# Minibinder design against a putative XRE family regulator

The target is a putative transcriptional regulator of the XRE family from Parvibaculum lavamentivorans, or possibly one domain of it.

Target sequence: MQEGNGKSLIEAVRARKRELGISQLSLAKRLGVSQGHLSKVLSKKALVSDKINGRMLKFLERIEEGEHVTTDQLEQEILSALRESPTFRTLVISALEMHKKA

Starting binder sequence: MSKIRKRLIILKRILIIVLKVAEKMAKNLSEDEKENFLDALDELKRILSVLKKLFKKAAEESPEEKEEAEEQIKDLETAEKKVEKIKKKVQ

Modelled complex:
Amino acid sequence: MQEGNGKSLIEAVRARKRELGISQLSLAKRLGVSQGHLSKVLSKKALVSDKINGRMLKFLERIEEGEHVTTDQLEQEILSALRESPTFRTLVISALEMHKKA
Amino acid sequence: MSKIRKRLIILKRILIIVLKVAEKMAKNLSEDEKENFLDALDELKRILSVLKKLFKKAAEESPEEKEEAEEQIKDLETAEKKVEKIKKKVQ
Repeated sequence: MQEGNGKSLIEAVRARKRELGISQLSLAKRLGVSQGHLSKVLSKKALVSDKINGRMLKFLERIEEGEHVTTDQLEQEILSALRESPTFRTLVISALEMHKKA
Repeated sequence: MSKIRKRLIILKRILIIVLKVAEKMAKNLSEDEKENFLDALDELKRILSVLKKLFKKAAEESPEEKEEAEEQIKDLETAEKKVEKIKKKVQ
């Protein structure tokens, strides 16, 4: 379980690095580790500590959150607010009138 | 992506104007208007949060555009804090 979790986690991080086309330096920055340490972890020459494991999970979690967020979802949140909140509608109308005059 | 990004920046600017209007409205609220106004600010904050997540996604997908996206994220975080500040003044 722990080995499968750590091994699967490294593979998931490598796959996402590939998909995003990001450099190893950029990934190291996102994970808060040195480039050299990350290189050893990705090549399986260093153990995945609990600290690094948690940072990799957080990296993958943030990517998944971003992948679920779409412009369609943004549109629906705005439309719902306009539909359900007369006060929000008033704020938006007033803001658009200010923008138009400016 | 670049075209969509420009549209998101324009939307952010409009939402910041919405926030400015909200700040003015907050000064003259009657007691019976407060609940609806606070609900509207919650909706605004939820929209700002979704927009912020979209810029975070853009920063992760394009390292070359990361610094610009982080500037937008900073603006949105400031706006979110201002929403909470206005809510505290009304409550």

Nothing here is measured experimentally; all structures and effects on binding are computational predictions.

## 1. Arginine in place of Lys53

Lys53, on the binder's second helix, rests against Val69 in a target loop. With arginine there, the score is essentially unchanged, and the starting design remains the baseline. Arginine keeps the contact and forms a salt bridge with target Glu65, while binder Lys57 also meets Val69. The ion pair may be too exposed to water to add much.

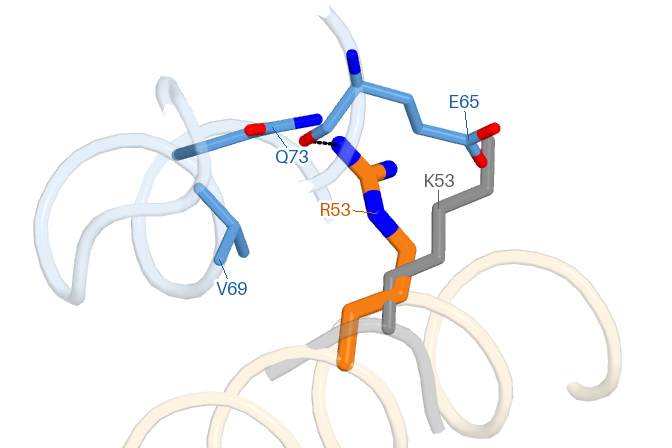
Arginine in place of Lys53 near target Glu65, Val69 and Gln73, with the old side chain gray, the new one orange and target residues blue. Only one of the repeated predictions is pictured each time, with dashes for its possible hydrogen bonds; only those that persist from model to model count as bonds in the text.

## 2. Phenylalanine in place of Leu11

Leu11, on the binder's first helix, lies against the target's Leu74 and Ile78. This candidate is inferior by the score and is dropped. Phenylalanine touches Ile78 but loses Leu74, perhaps because a broad, rigid ring fits poorly against this aliphatic patch.

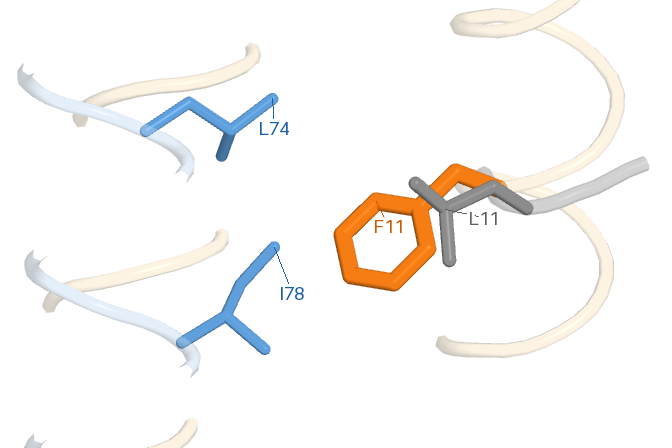
Phenylalanine in place of Leu11, with target Leu74 and Ile78.

## 3. Glutamate in place of Ile47

From the second helix, the binder's Ile47 contacts target Glu77, Ile78 and Phe88. By the score, the glutamate candidate is far inferior, and it is set aside. The complex can no longer be modelled with confidence. Burying a carboxylate against hydrophobic side chains is probably costly, especially beside the like charge of Glu77.

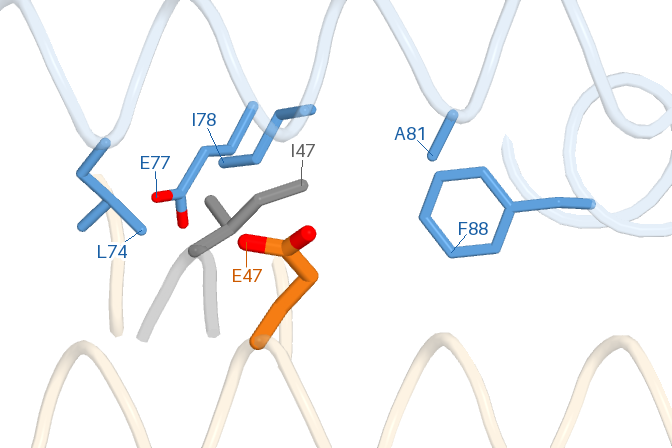
Glutamate in place of Ile47, with target Leu74, Glu77, Ile78, Ala81 and Phe88.

## 4. Valine in place of Leu54

The binder's Leu54, further along the second helix, nestles against target Val69, Thr70, Thr71 and Leu74, where a loop meets a helix. Valine proves far inferior by the score, so leucine stays. The shorter side chain makes no consistent contact with the target, and binder Lys53 loses Val69 as well. Hydrophobicity alone seems insufficient without leucine's reach.

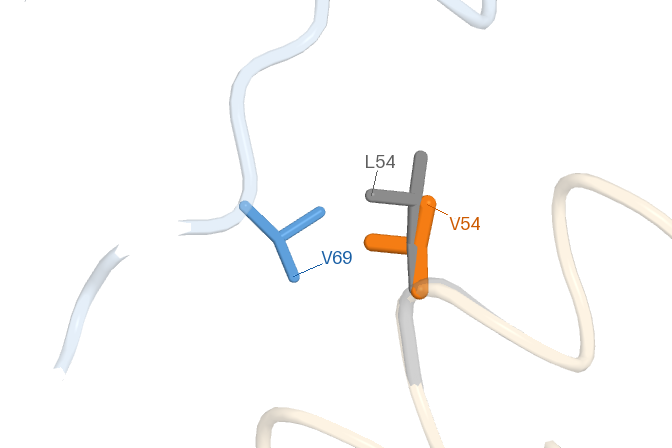
Valine in place of Leu54, with target Val69.

## 5. Glutamate in place of Lys53

This mutation reverses the charge of the binder lysine that leans on target Val69. The result is inferior to the baseline by the score and is not kept. Glutamate still touches Val69, so the likelier cause is its negative charge near a target stretch that carries Glu65 and Glu67.

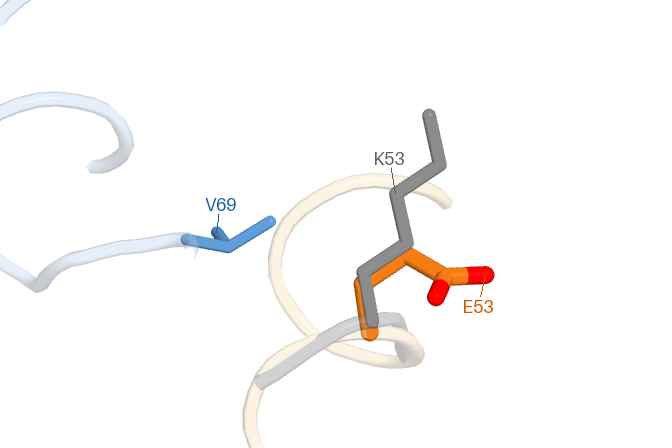
Glutamate in place of Lys53, with target Val69.

## 6. Valine in place of Ile17

Ile17, on the binder's first helix, covers Ala95, Met98 and His99 on the target's C-terminal helix. The score marks valine as inferior, and the baseline stands. Valine retains Ala95 and Met98 but misses His99, and elsewhere binder Arg46 stops packing against target Glu77. Isoleucine's extra carbon probably helps it span the patch.

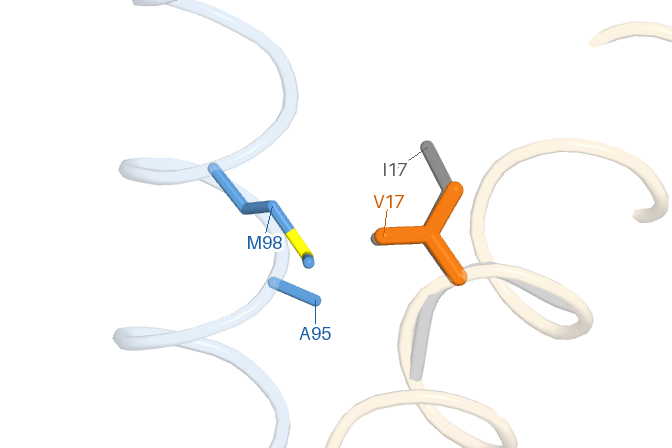
Valine in place of Ile17, with target Ala95 and Met98.

## 7. Aspartate in place of Leu54

Here an acidic side chain replaces the binder leucine that sits against target Val69, Thr70, Thr71 and Leu74. The candidate is far inferior by the score and is discarded. No reliable binding arrangement is predicted. Like valine, aspartate probably cannot fill the space, and it also brings a charge to a largely nonpolar site.

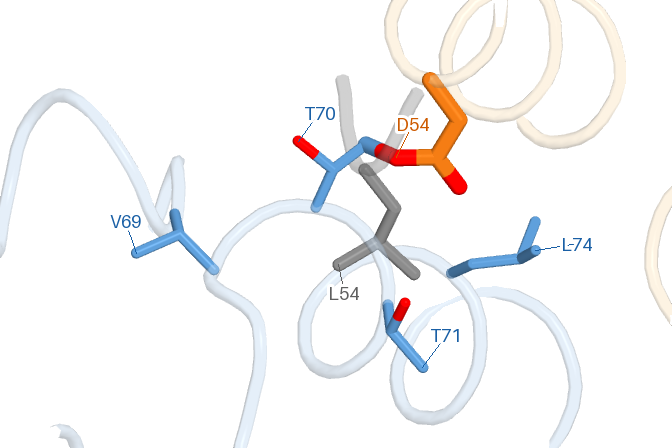
Aspartate in place of Leu54, with target Val69, Thr70, Thr71 and Leu74.

## 8. Phenylalanine in place of Ile10

Ile10, on the binder's first helix, has no lasting contact with the target. With phenylalanine the design is superior by the score, and it becomes the baseline. The ring lies against target His99, which binder Ile14 now touches too. The larger side chain seems to bridge a gap, extending the interface with a flat surface suited to histidine's ring.

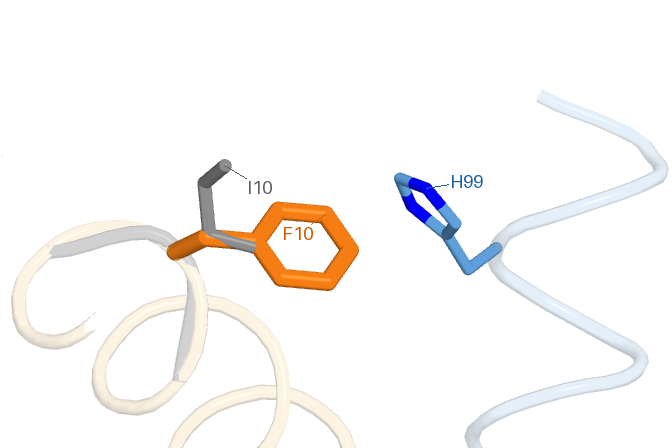
Phenylalanine in place of Ile10, with target His99.

## 9. Asparagine in place of Ile17

A polar amide replaces the binder isoleucine that spans target Ala95, Met98 and His99. By the score, this candidate is inferior to the Phe10 baseline, so Ile17 is retained. Asparagine, like valine, keeps Ala95 and Met98 and loses His99. That shared loss suggests the position needs enough nonpolar bulk to cover the whole patch.

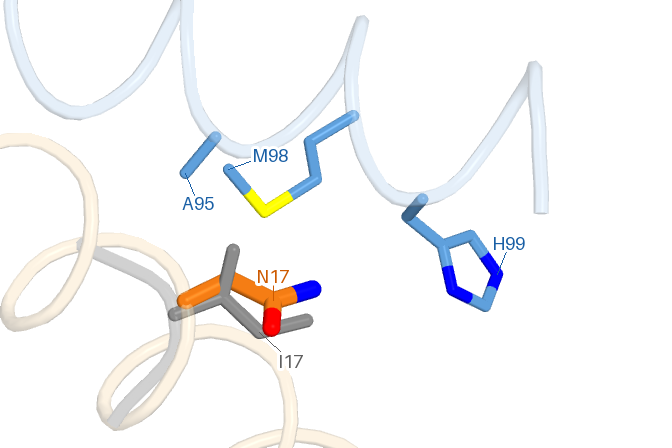
Asparagine in place of Ile17, with target Ala95, Met98 and His99.

## 10. Glutamine in place of Ile14

In the baseline, Ile14 of the binder's first helix presses on target Leu96 and His99. Glutamine is far inferior by the score and goes no further. The binder's placement on the target becomes uncertain. An amide against leucine would likely give up hydrogen bonds to water without finding replacements.

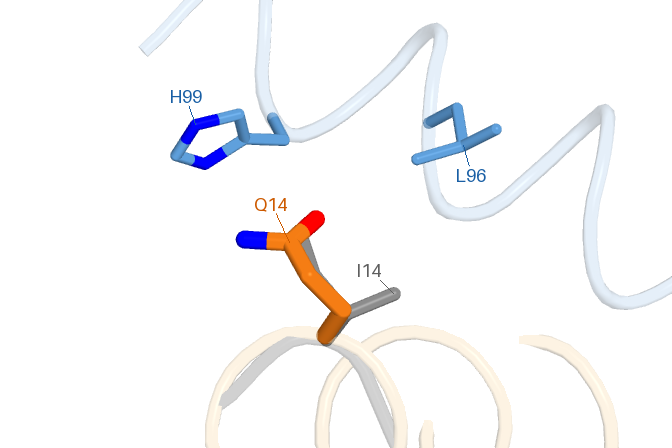
Glutamine in place of Ile14, with target Leu96 and His99.

## 11. Tryptophan in place of Leu44

Leu44, on the binder's second helix, meets the ring of target Phe88. The score puts tryptophan far below the baseline, and this inferior candidate is dropped. The prediction yields no dependable complex. Both side chains are hydrophobic, so size is the probable obstacle: the indole may crowd the interface or the binder's own core.

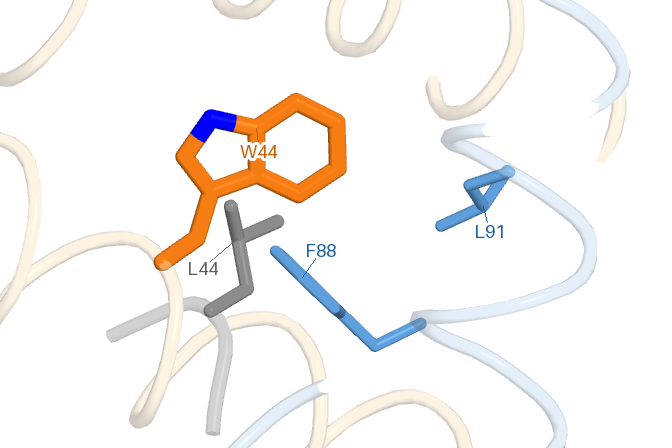
Tryptophan in place of Leu44, with target Phe88 and Leu91.

## 12. Glutamine in place of Lys53

This mutation removes the charge from the binder side chain resting on target Val69. The candidate is level with the baseline by the score, and lysine stays. Glutamine preserves the Val69 contact. Taken with arginine and glutamate, this suggests that a positive charge is optional here while a negative one is unwelcome.

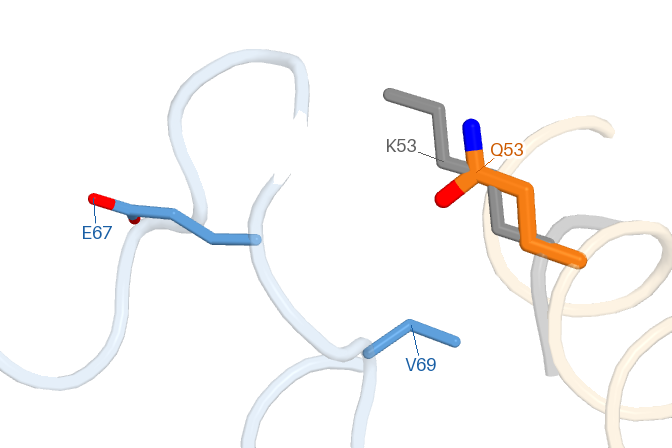
Glutamine in place of Lys53, with target Glu67 and Val69.

## 13. Phenylalanine in place of Lys56

The binder's Lys56, on the second helix, does not regularly touch the target. Phenylalanine leaves the score about where it was and is not adopted. The ring does reach target Arg62. Aromatic rings can pair well with arginine, but this contact may be too peripheral to matter.

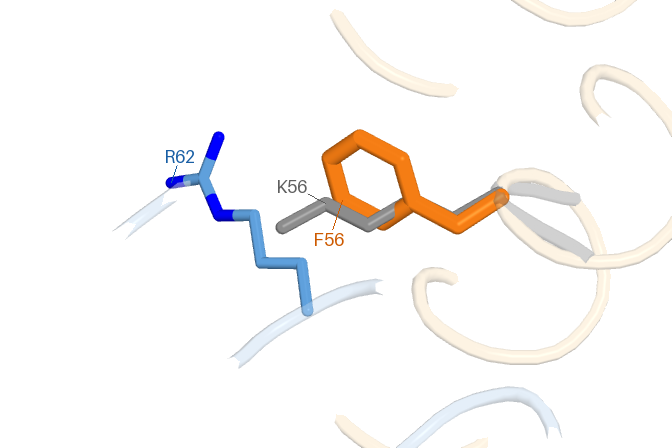
Phenylalanine in place of Lys56, with target Arg62.

## 14. Glutamine in place of Lys57

Lys57, on the binder's second helix, forms a hydrogen bond to the backbone of target Val69. The glutamine candidate is superior by the score, and the baseline now carries both Phe10 and Gln57. Glutamine keeps a hydrogen bond to that backbone and also packs against target His68 and Val69, although binder Val50 loses a contact with target Gln73. The shorter, neutral side chain probably settles more closely against the loop.

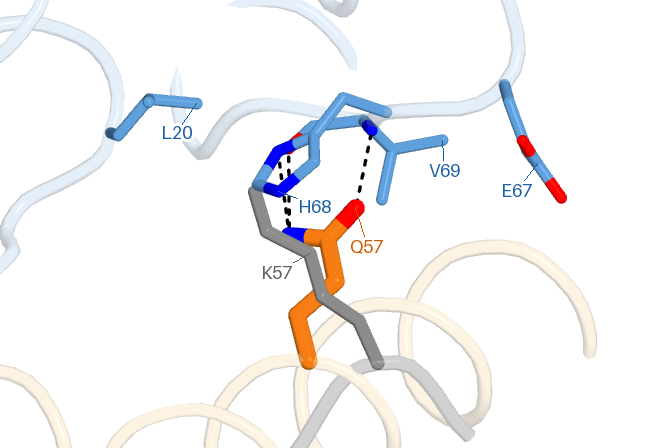
Glutamine in place of Lys57, with target Leu20, Glu67, His68 and Val69.

## 15. Proline in place of Glu67

The binder's own Glu67 lies on its third helix and makes no steady contact with the target. By the score, proline is neither superior nor inferior, and the baseline is unchanged. Proline does not engage the target either. It often disrupts helices, but any disturbance here may be too remote to affect the interface.

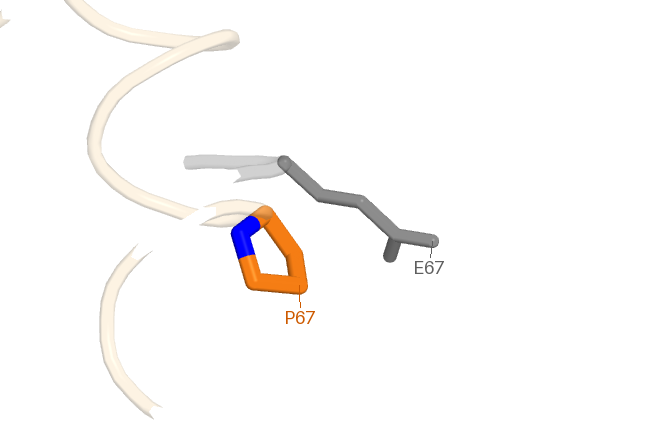
Proline in place of the binder's Glu67, with no target residue close enough to draw.

## 16. Glutamine in place of Lys53, alongside Gln57

Binder Lys53 still rests on target Val69, now with Gln57 one helical turn away. Glutamine again scores on a par with the baseline and is not carried forward. It touches target Gly66, Glu67 and Val69 and hydrogen-bonds to the Glu67 backbone, while binder Arg46 ends up near the like charge of target Arg62. These effects may cancel, but the contacts do not settle the question.

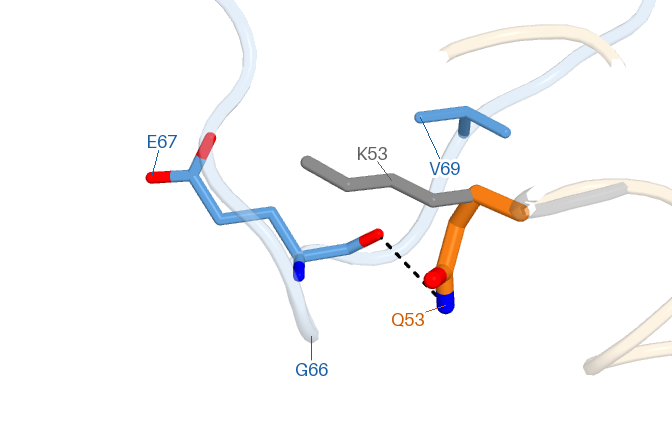
Glutamine in place of Lys53, with target Gly66, Glu67 and Val69.

## 17. Alanine in place of Glu60

Glu60, on the binder's second helix, has no stable partner on the target. The score shows no real change with alanine, so glutamate remains. Alanine also stays clear of the target, and since both residues suit a helix, the swap probably disturbs little.

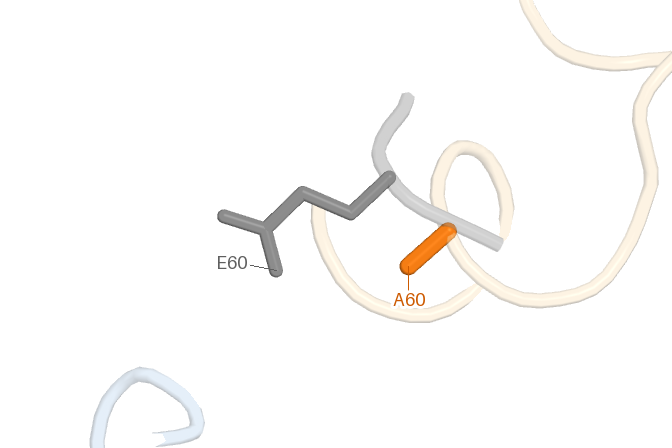
Alanine in place of Glu60, with no target residue close enough to draw.

## 18. Isoleucine in place of Leu11

An isomer replaces the binder leucine lying against target Leu74 and Ile78. This candidate roughly ties with the baseline by the score, and leucine is kept. Isoleucine only grazes those residues; binder Arg46 also loses its salt bridge with target Glu77, and binder Gln57 no longer packs against target Val69. The contacts do not explain the tie, though it suggests that phenylalanine suffers here more from its bulk than from losing Leu74.

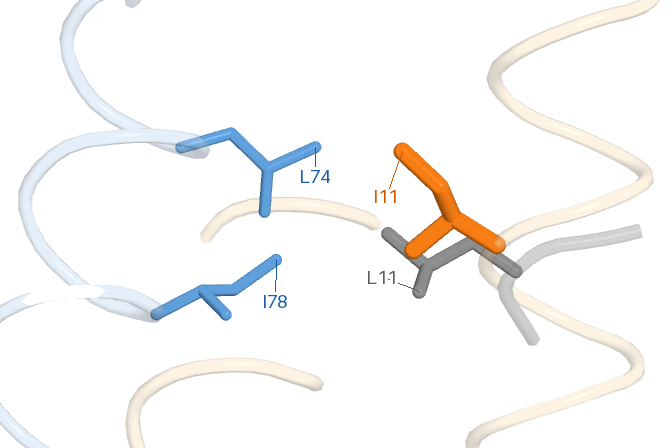
Isoleucine in place of Leu11, with target Leu74 and Ile78.

## The resulting design

The best design is candidate 14, with phenylalanine in place of Ile10 and glutamine in place of Lys57. It is superior to the starting design by the score, and its interface is predicted with confidence.

Final binder sequence: MSKIRKRLIFLKRILIIVLKVAEKMAKNLSEDEKENFLDALDELKRILSVLKKLFKQAAEESPEEKEEAEEQIKDLETAEKKVEKIKKKVQ

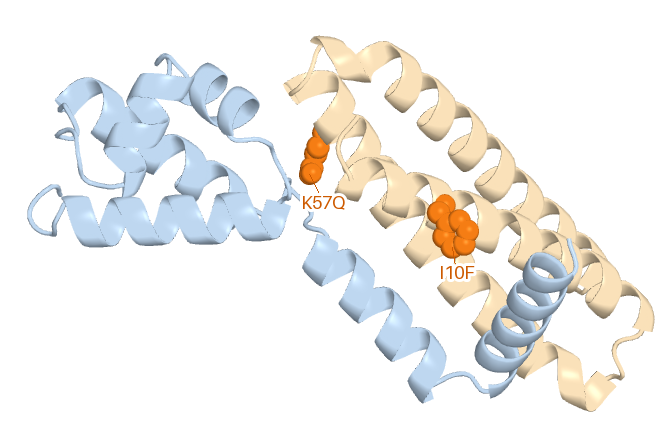
The whole final complex, with the target pale blue, the binder pale orange and the side chains that differ from the start as orange spheres.

## What this target wants from a binder

The predictions favor a close-fitting aliphatic surface on the binder's first two helices. Ile14, Leu44, Ile47 and Leu54 appear to carry the interface, meeting target Leu96, Phe88, Ile78 and the region from Val69 to Leu74, respectively. Binder position 17 does best with isoleucine's reach to target His99, and position 11 accepts leucine or isoleucine. The binder's Val18, Val21, Ala22, Met25, Ala40, Val50 and Leu51 add nonpolar contacts, though their importance is untested.

At the edges, the predictions favor phenylalanine at binder position 10, against target His99, and glutamine at 57, packed against the target loop and hydrogen-bonded to its backbone. Binder position 53 tolerates lysine, arginine or glutamine, and the mutations tried at 56, 60 and 67 make little difference.

On the binder, the predictions argue against polar or charged side chains at 14, 17, 47 and 54, smaller ones at 17 and 54, bulky aromatics at 11 and 44, and a negative charge at 53.